The target is a DUF4325 domain-containing protein from Bacillaceae.

Target sequence: MVIKIASHVERCYSNEEGKIIQNLIKSNLEKNVSLTLSFEGVSGVTSSFVNTAFIELLDNYNFDFIKANIKFIHTTKQINKMIKERYAFEVKKRNELVIA

Starting binder: SLTEEQEKEFKALLDFFYEMEKNLKENAAASEEKEEEFIALAKDLIAMYKDFTGITLTIEELKALAA

This is the structural model for those sequences.
């Protein structure tokens, strides 16, 4: 299933906008529907948005599941970098807490 | 120099940074969450500018660019 982010939020900047996207993702994943999120029309994202929309999914799903069921298209290099770096940091941090 | 795509991307976030700064100045009792979002946005812009140019801005220099 393809979701255009710009059809649901005006900008990808705030925690509030991130929560709208998070809830949409969770609703589809709950129904076993894999997602492709399109950033068409999105000129940029903030770490606040990315953390709320995508990184907080780690509270409900492991990272292997997220990678298998959520794909991103029409991103810029900076959007890809932001998403990758935020996940890498958060997964590492959570693994350290579990091991300790 | 920045590409057109880089300039558009940076400009959009820089405009939002200026908007947030104005809103926080107008609301002396702004929530802790909004203050944290503003600081995070400043860090996002500094990281982006460094990635595009190799230059590390201070927050003061970032504010000077937000005209």
């Amino acid at each position: 299933m393809v979701i255009k982010i710009a059809s649901h939020v005006e900008r990808c900047y705030s925690n509030e906008e991130g929560k709208i996207i998070q809830n949409l993702i969770k609703s589809n994943l709950e129904k076993n529907v894999s997602l492709t999120l399109s950033f068409e029309g999105v000129s940029g994202v903030t770490s606040s948005f990315v953390n709320t929309a995508f990184i907080e999914l780690l509270d409900n799903y492991n990272f292997d599941f997220i990678k298998a069921n959520i794909k991103f298209i029409h991103t810029t290099k900076q959007i890809n970098k932001m998403i990758k770096e935020r996940y890498a940091f958060e997964v590492k941090k959570r693994n350290e807490l579990v091991i300790a | 120099s920045l590409t057109e795509e880089q300039e558009k991307e940076f400009k959009a976030l820089l405009d939002f940074f200026y908007e947030m700064e104005k809103n926080l100045k107008e609301n002396a009792a702004a929530s802790e969450e909004k203050e944290e979002e503003f600081i995070a946005l400043a860090k996002d812009l500094i990281a982006m500018y460094k990635d595009f140019t190799g230059i590390t801005l201070t927050i003061e220099e970032l504010k000077a660019l937000a005209a």

All structures and binding outcomes here are computed, not measured, and reflect how a structure prediction model scores each variant's interface.

## Mutant 1: A40->N and D51->E

With A40->N and D51->E, both in the binder's second helix, predicted binding is essentially unchanged. Position 40 only grazes target S47 and S48 as either residue, and the longer glutamate at 51 keeps the salt bridge to target K81. The starting design remains the incumbent, the best design so far and the base for the next change.

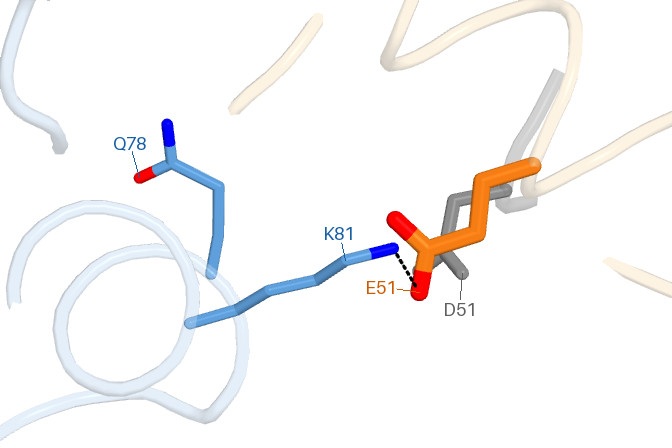
D51->E near target Q78 and K81, with the old side chain in gray, the new one in orange and target residues in blue. The close-ups each come from a single predicted structure, whose polar contacts are dashed; only those that persist from model to model count as bonds in the text.

## Mutant 2: E9->L and E33->F

Combining E9->L in helix 1 with E33->F in helix 2 is expected to reduce affinity. In the incumbent, these glutamates hydrogen-bond to target T76 and N15 respectively, which neither hydrophobic side chain can do. The binder settles in a different orientation, with L9 against target V91 and N95 and F33 lacking a stable partner. Neither change is kept.

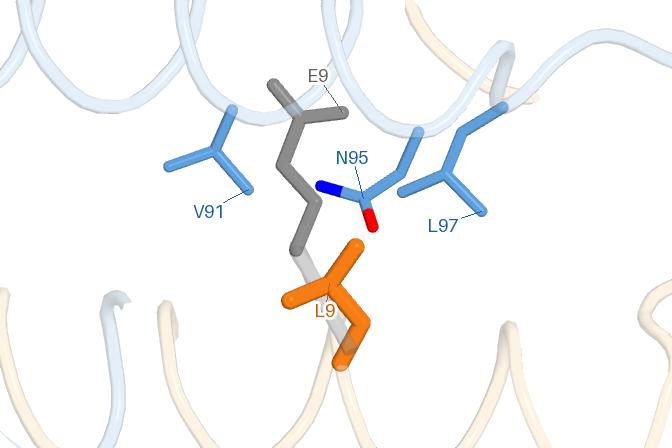
E9->L near target V91, N95 and L97, with the old binder superimposed on the new pose.

## Mutant 3: L13->I and F16->Y

L13->I and F16->Y, both in helix 1, improve predicted binding. Each keeps its partners: binder I13 rests against target Y13 and G44, and binder Y16 against target R11 and Y13. The new contacts arise in helix 2, where L41 meets target T46 and K34 forms a salt bridge with target E16, although binder E37 also comes near that like charge. A subtle reseating may explain the gain, but neither change can be credited alone. This mutant becomes the incumbent.

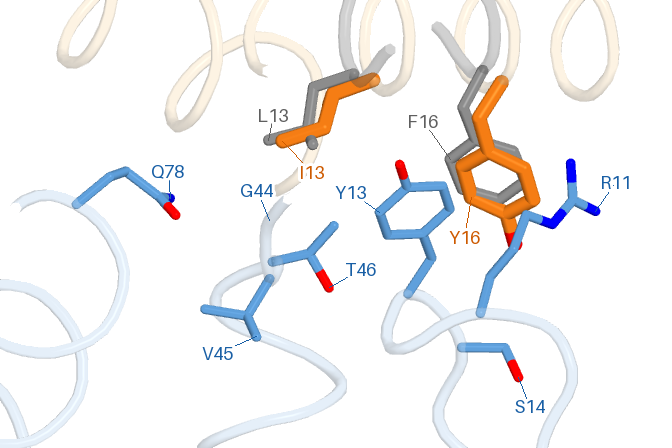
L13->I and F16->Y among target residues including R11, Y13 and G44.

## Mutant 4: L41->H

L41->H in helix 2 is far inferior by the score. The leucine lies against target T46, and with histidine the model cannot place the binder reliably. A polar ring probably suits the threonine's methyl group less well than an aliphatic side chain does, and L41 stays.

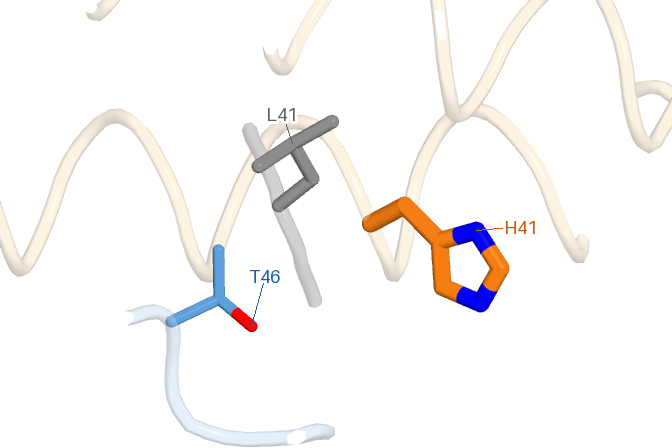
L41->H beside target T46, with the mutant superimposed on the earlier design's pose.

## Mutant 5: M48->G

Predicted binding falls sharply with M48->G in helix 2. Glycine removes the side chain that leans on target Q78, and no dependable binding arrangement emerges. Glycine also tends to destabilize helices, so lost packing and a looser backbone may both contribute. The incumbent keeps M48.

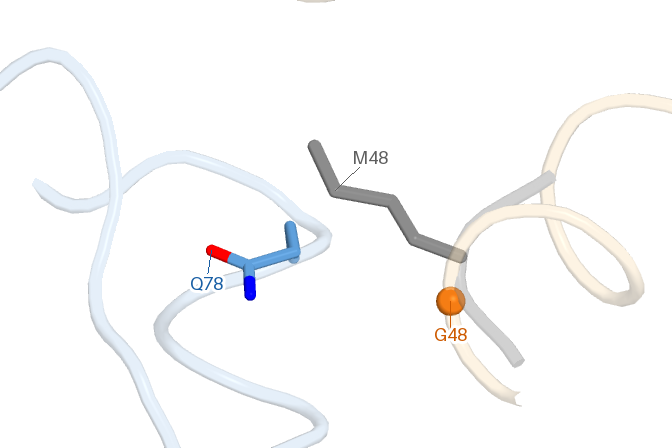
M48->G beside target Q78, with the mutant overlaid on the earlier design's pose.

## Mutant 6: Y16->L

Y16->L is expected to reduce affinity greatly. The binder's tyrosine spans target R11 and Y13, whereas leucine reaches only Y13. Binder I13 also loses that target tyrosine, and new contacts from binder A12 to target S43 and binder M20 to target Y13 do not compensate. A broad aromatic ring seems better able to cover both the arginine and the tyrosine, and Y16 is retained.

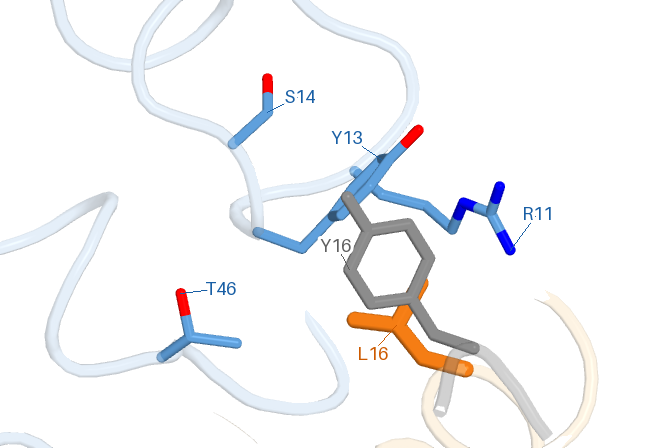
Y16->L with target R11, Y13, S14 and T46.

## Mutant 7: A12->W

A12->W in helix 1 strongly reduces predicted binding. Alanine only skims target Y13 and S43. Tryptophan lies against target R11, Y13 and V42 through G44, and hydrogen-bonds to the backbone of R11 and G44. Meanwhile, binder Y16 loses target R11. The bulky ring may displace a more useful interaction, though the contacts do not fully explain so large a drop. More contact need not mean a better interface, and the change is dropped.

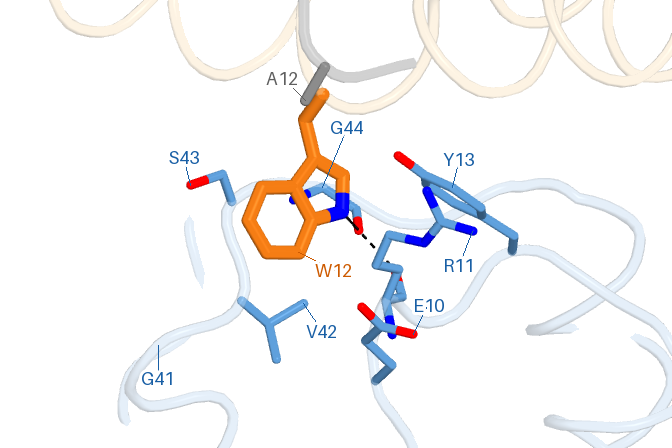
A12->W among target residues including R11, Y13, V42, S43 and G44.

## Mutant 8: E35->K

E35->K leaves predicted binding about where it was. This helix 2 position has no lasting contact with the target in either form, which probably explains why it tolerates a charge reversal. The incumbent stands.

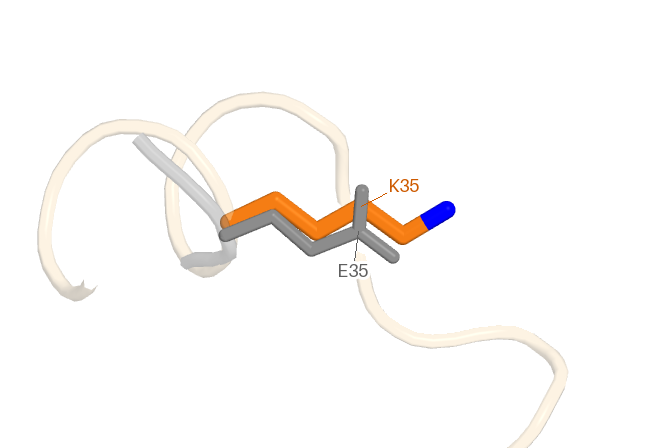
E35->K, with no target residue close enough to be drawn.

## Mutant 9: E19->N and D44->E

The pair E19->N and D44->E is much inferior by the score and is set aside. In helix 1, neutral N19 gives up the salt bridge to target R11. In helix 2, the longer E44 still bonds to the backbone of target S47 but loses the hydrogen bond to its side chain. Binder E9 also leaves target T76. Either change could account for the decline.

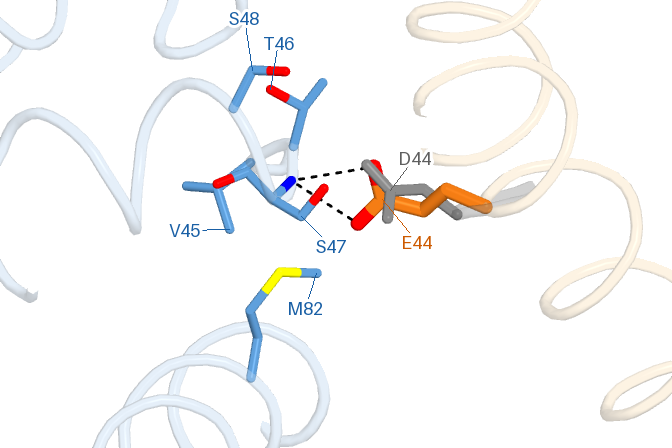
D44->E near target V45, T46, S47, S48 and M82.

## Mutant 10: E9->T

E9->T is expected to enhance affinity. The glutamate hydrogen-bonds to target T76, while threonine bonds to the backbone of target S43 and nestles against S43 and Q78. Nearby, binder E5 picks up target T76 and binder K8 meets target S43, although binder I13 loses target G44. The short polar side chain plausibly lets this end of helix 1 fit the target loop more closely. T9 joins I13 and Y16 in the new incumbent.

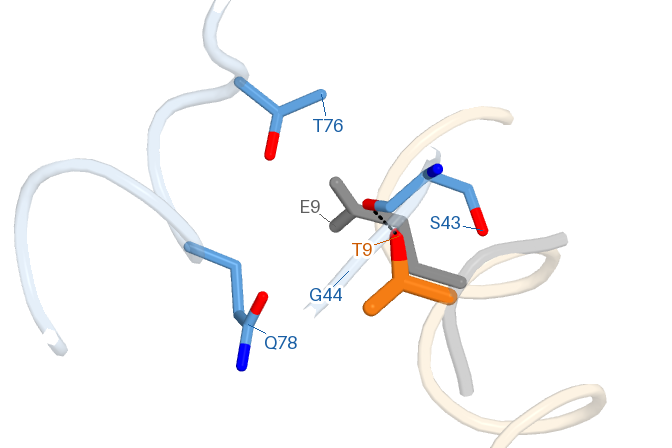
E9->T with target S43, G44, T76 and Q78.

## Mutant 11: K34->E and E37->D

Together, K34->E and E37->D greatly reduce predicted binding. Reversing the charge at 34 removes the salt bridge to target E16, and residue 37 leaves target N15 to pair with target K77. The binder shifts, and its Y16 and E19 both lose target R11. The damage thus appears to spread from helix 2 to helix 1, and neither change is carried forward.

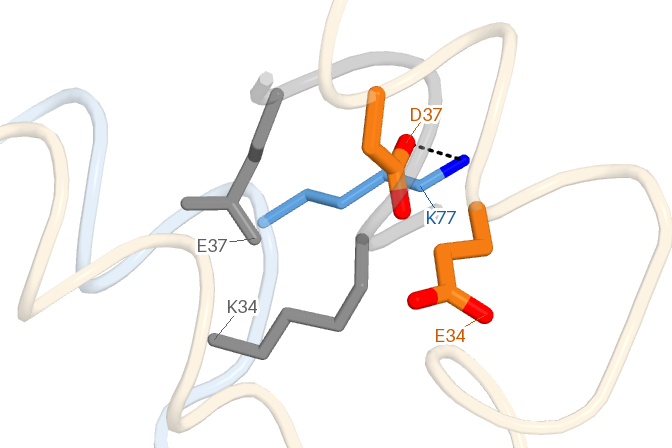
E37->D and K34->E with target K77, the old binder superimposed on the new pose.

## Mutant 12: A12->E

By the score, A12->E is roughly level with the incumbent and is not adopted. Glutamate turns a glancing contact with target S43 into a hydrogen bond, whose benefit may be offset by the cost of drawing a charged group away from water. Position 12 appears to accommodate a flexible side chain more readily than tryptophan.

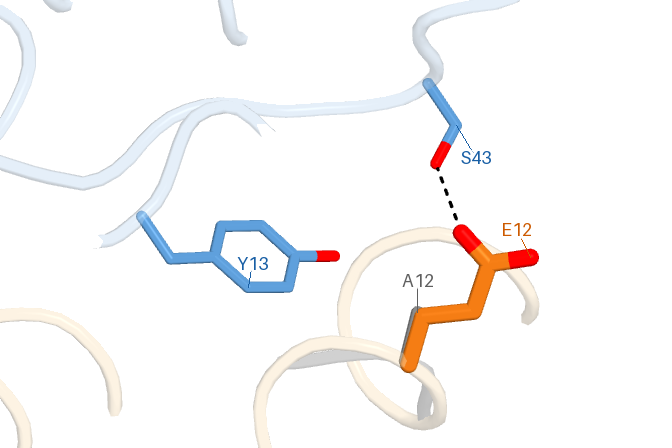
A12->E beside target Y13 and S43.

## Mutant 13: D44->L

A large loss of affinity is predicted for D44->L. Aspartate hydrogen-bonds to both the backbone and the side chain of target S47, whereas leucine can do neither and merely brushes target V45 and T46. The binder moves, separating its M48 from target Q78 and its K8 from target S43. This single change suggests that D44, which stays, is a polar anchor holding helix 2 in position.

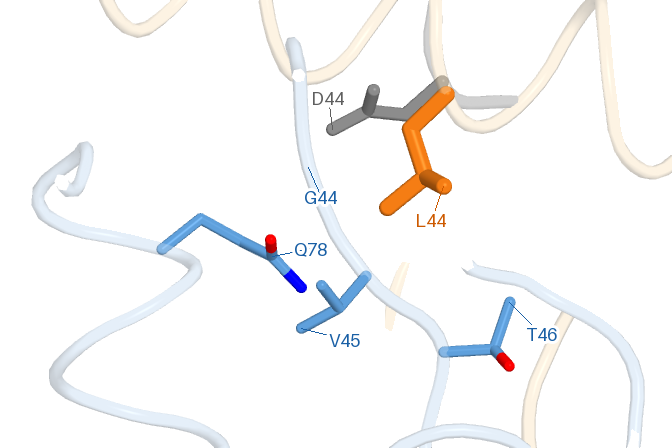
D44->L near target G44, V45, T46 and Q78, with the old binder overlaid on the new pose.

## Mutant 14: Y16->I and D44->N

Y16->I with D44->N is far inferior by the score and is discarded. The binder's placement becomes too uncertain for new contacts to be read. Isoleucine removes the ring that covers target R11 and Y13, and asparagine swaps the carboxylate at target S47 for a neutral amide. The result fits earlier losses at both positions, but does not show how asparagine would fare alone.

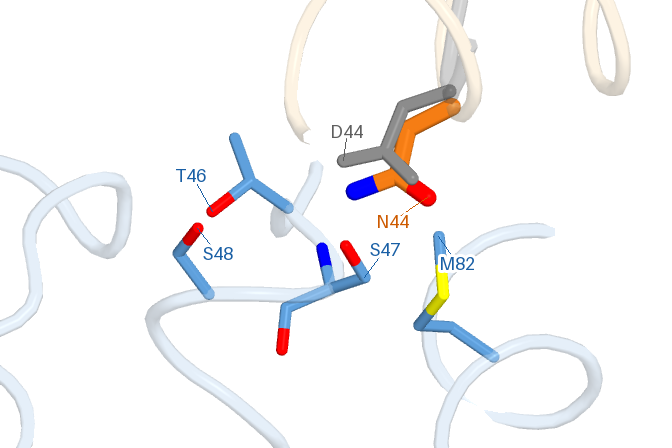
D44->N near target T46, S47, S48 and M82, with the mutant placed on the earlier design's pose.

## Mutant 15: E26->A

Predicted binding is effectively unchanged by E26->A. Neither side chain at this helix 1 position engages the target consistently, so there seems to be little to lose or gain. The incumbent keeps E26.

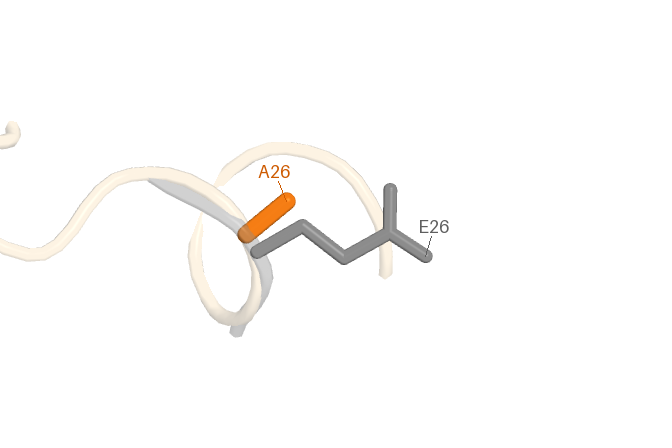
E26->A, with no target residue near enough to appear.

## Mutant 16: D51->E

D51->E, now on its own, is expected to have little effect on affinity. The salt bridge to target K81 survives, although the close packing there is lost, as are the contacts of binder K8 with target S43 and binder M48 with target Q78. As in mutant 1, an acid of either length seems able to reach the flexible lysine. D51 remains.

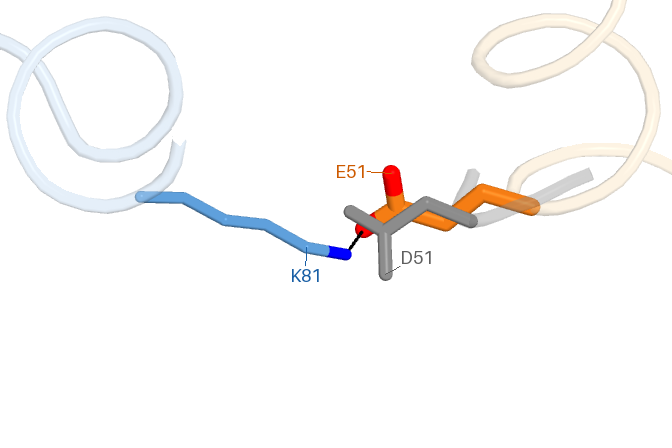
D51->E beside target K81.

## Mutant 17: A40->D

A40->D scores about the same as the incumbent, which is retained. Like alanine and the earlier asparagine, aspartate makes only marginal contact with target S47 and S48. These nearby serines apparently offer it no useful hydrogen bond.

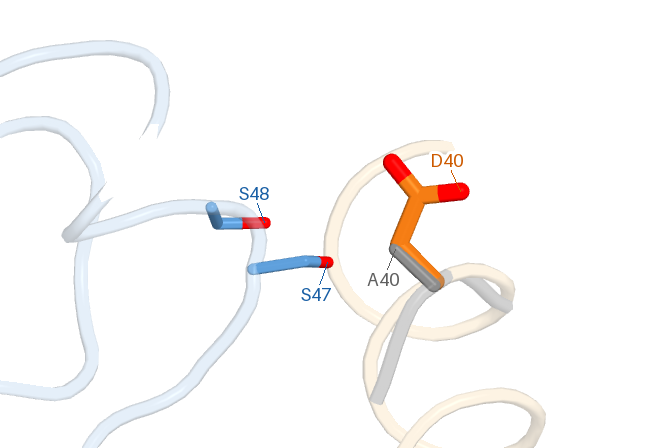
A40->D beside target S47 and S48.

## Mutant 18: I13->R and E37->Y

With I13->R and E37->Y, predicted binding is severely reduced, and the model finds no convincing placement for the binder. Arginine puts a long, charged side chain where isoleucine rests on target Y13. Tyrosine removes the like charge near target E16, but also replaces the glutamate that bonds to the backbone of target N15. Either change may be responsible, and neither is kept.

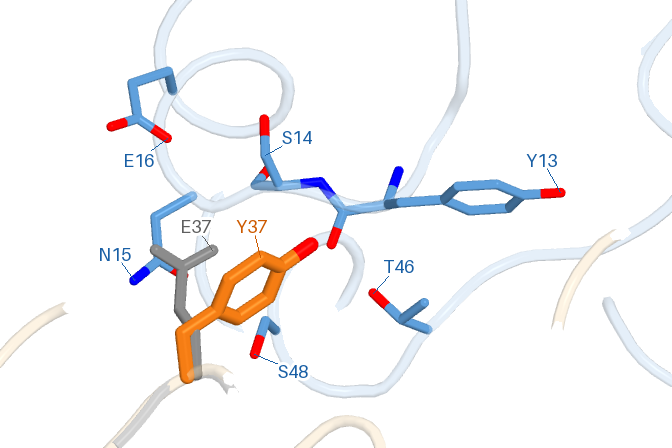
E37->Y near target residues including Y13, N15 and E16, with the mutant overlaid on the earlier design's pose.

## What this target wants from a binder

The best design overall is mutant 10, which carries E9->T, L13->I and F16->Y. It is predicted to bind better than the starting design, and its interface is modelled with confidence.

Final binder: SLTEEQEKTFKAILDYFYEMEKNLKENAAASEEKEEEFIALAKDLIAMYKDFTGITLTIEELKALAA

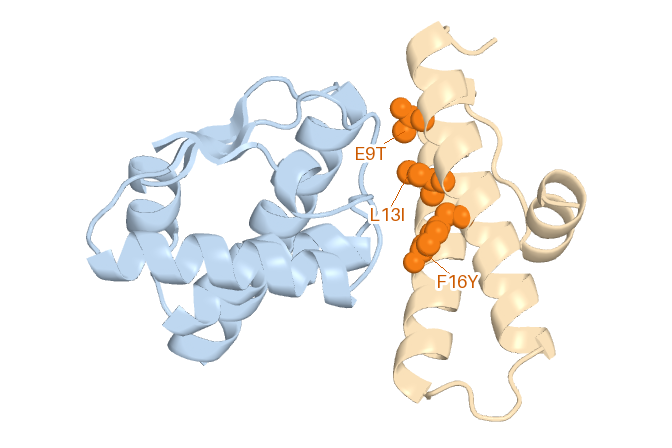
The whole final complex, with the target in pale blue, the binder in pale orange and the side chains that differ from the start as orange spheres.

On binder helix 1, the predictions favor a short polar threonine at 9 against target S43 and an aromatic ring at 16 across target R11 and Y13. The best design also has an aliphatic residue at 13 against target Y13 and an acid at 19 paired with target R11, though these positions were changed only alongside others.

On helix 2, they favor leucine at 41 against target T46, aspartate at 44 bonded to target S47, and methionine at 48 against target Q78. Either acid serves at 51, opposite target K81. Paired changes give less direct support for keeping binder E33 and E37 at target N15, and binder K34 at target E16.

Binder positions 26, 35 and 40 tolerate the changes tried without benefiting, as does position 12 with glutamate. The predictions disfavor tryptophan at 12, an aliphatic residue at 16, histidine at 41, a hydrophobic replacement at 44 and glycine at 48.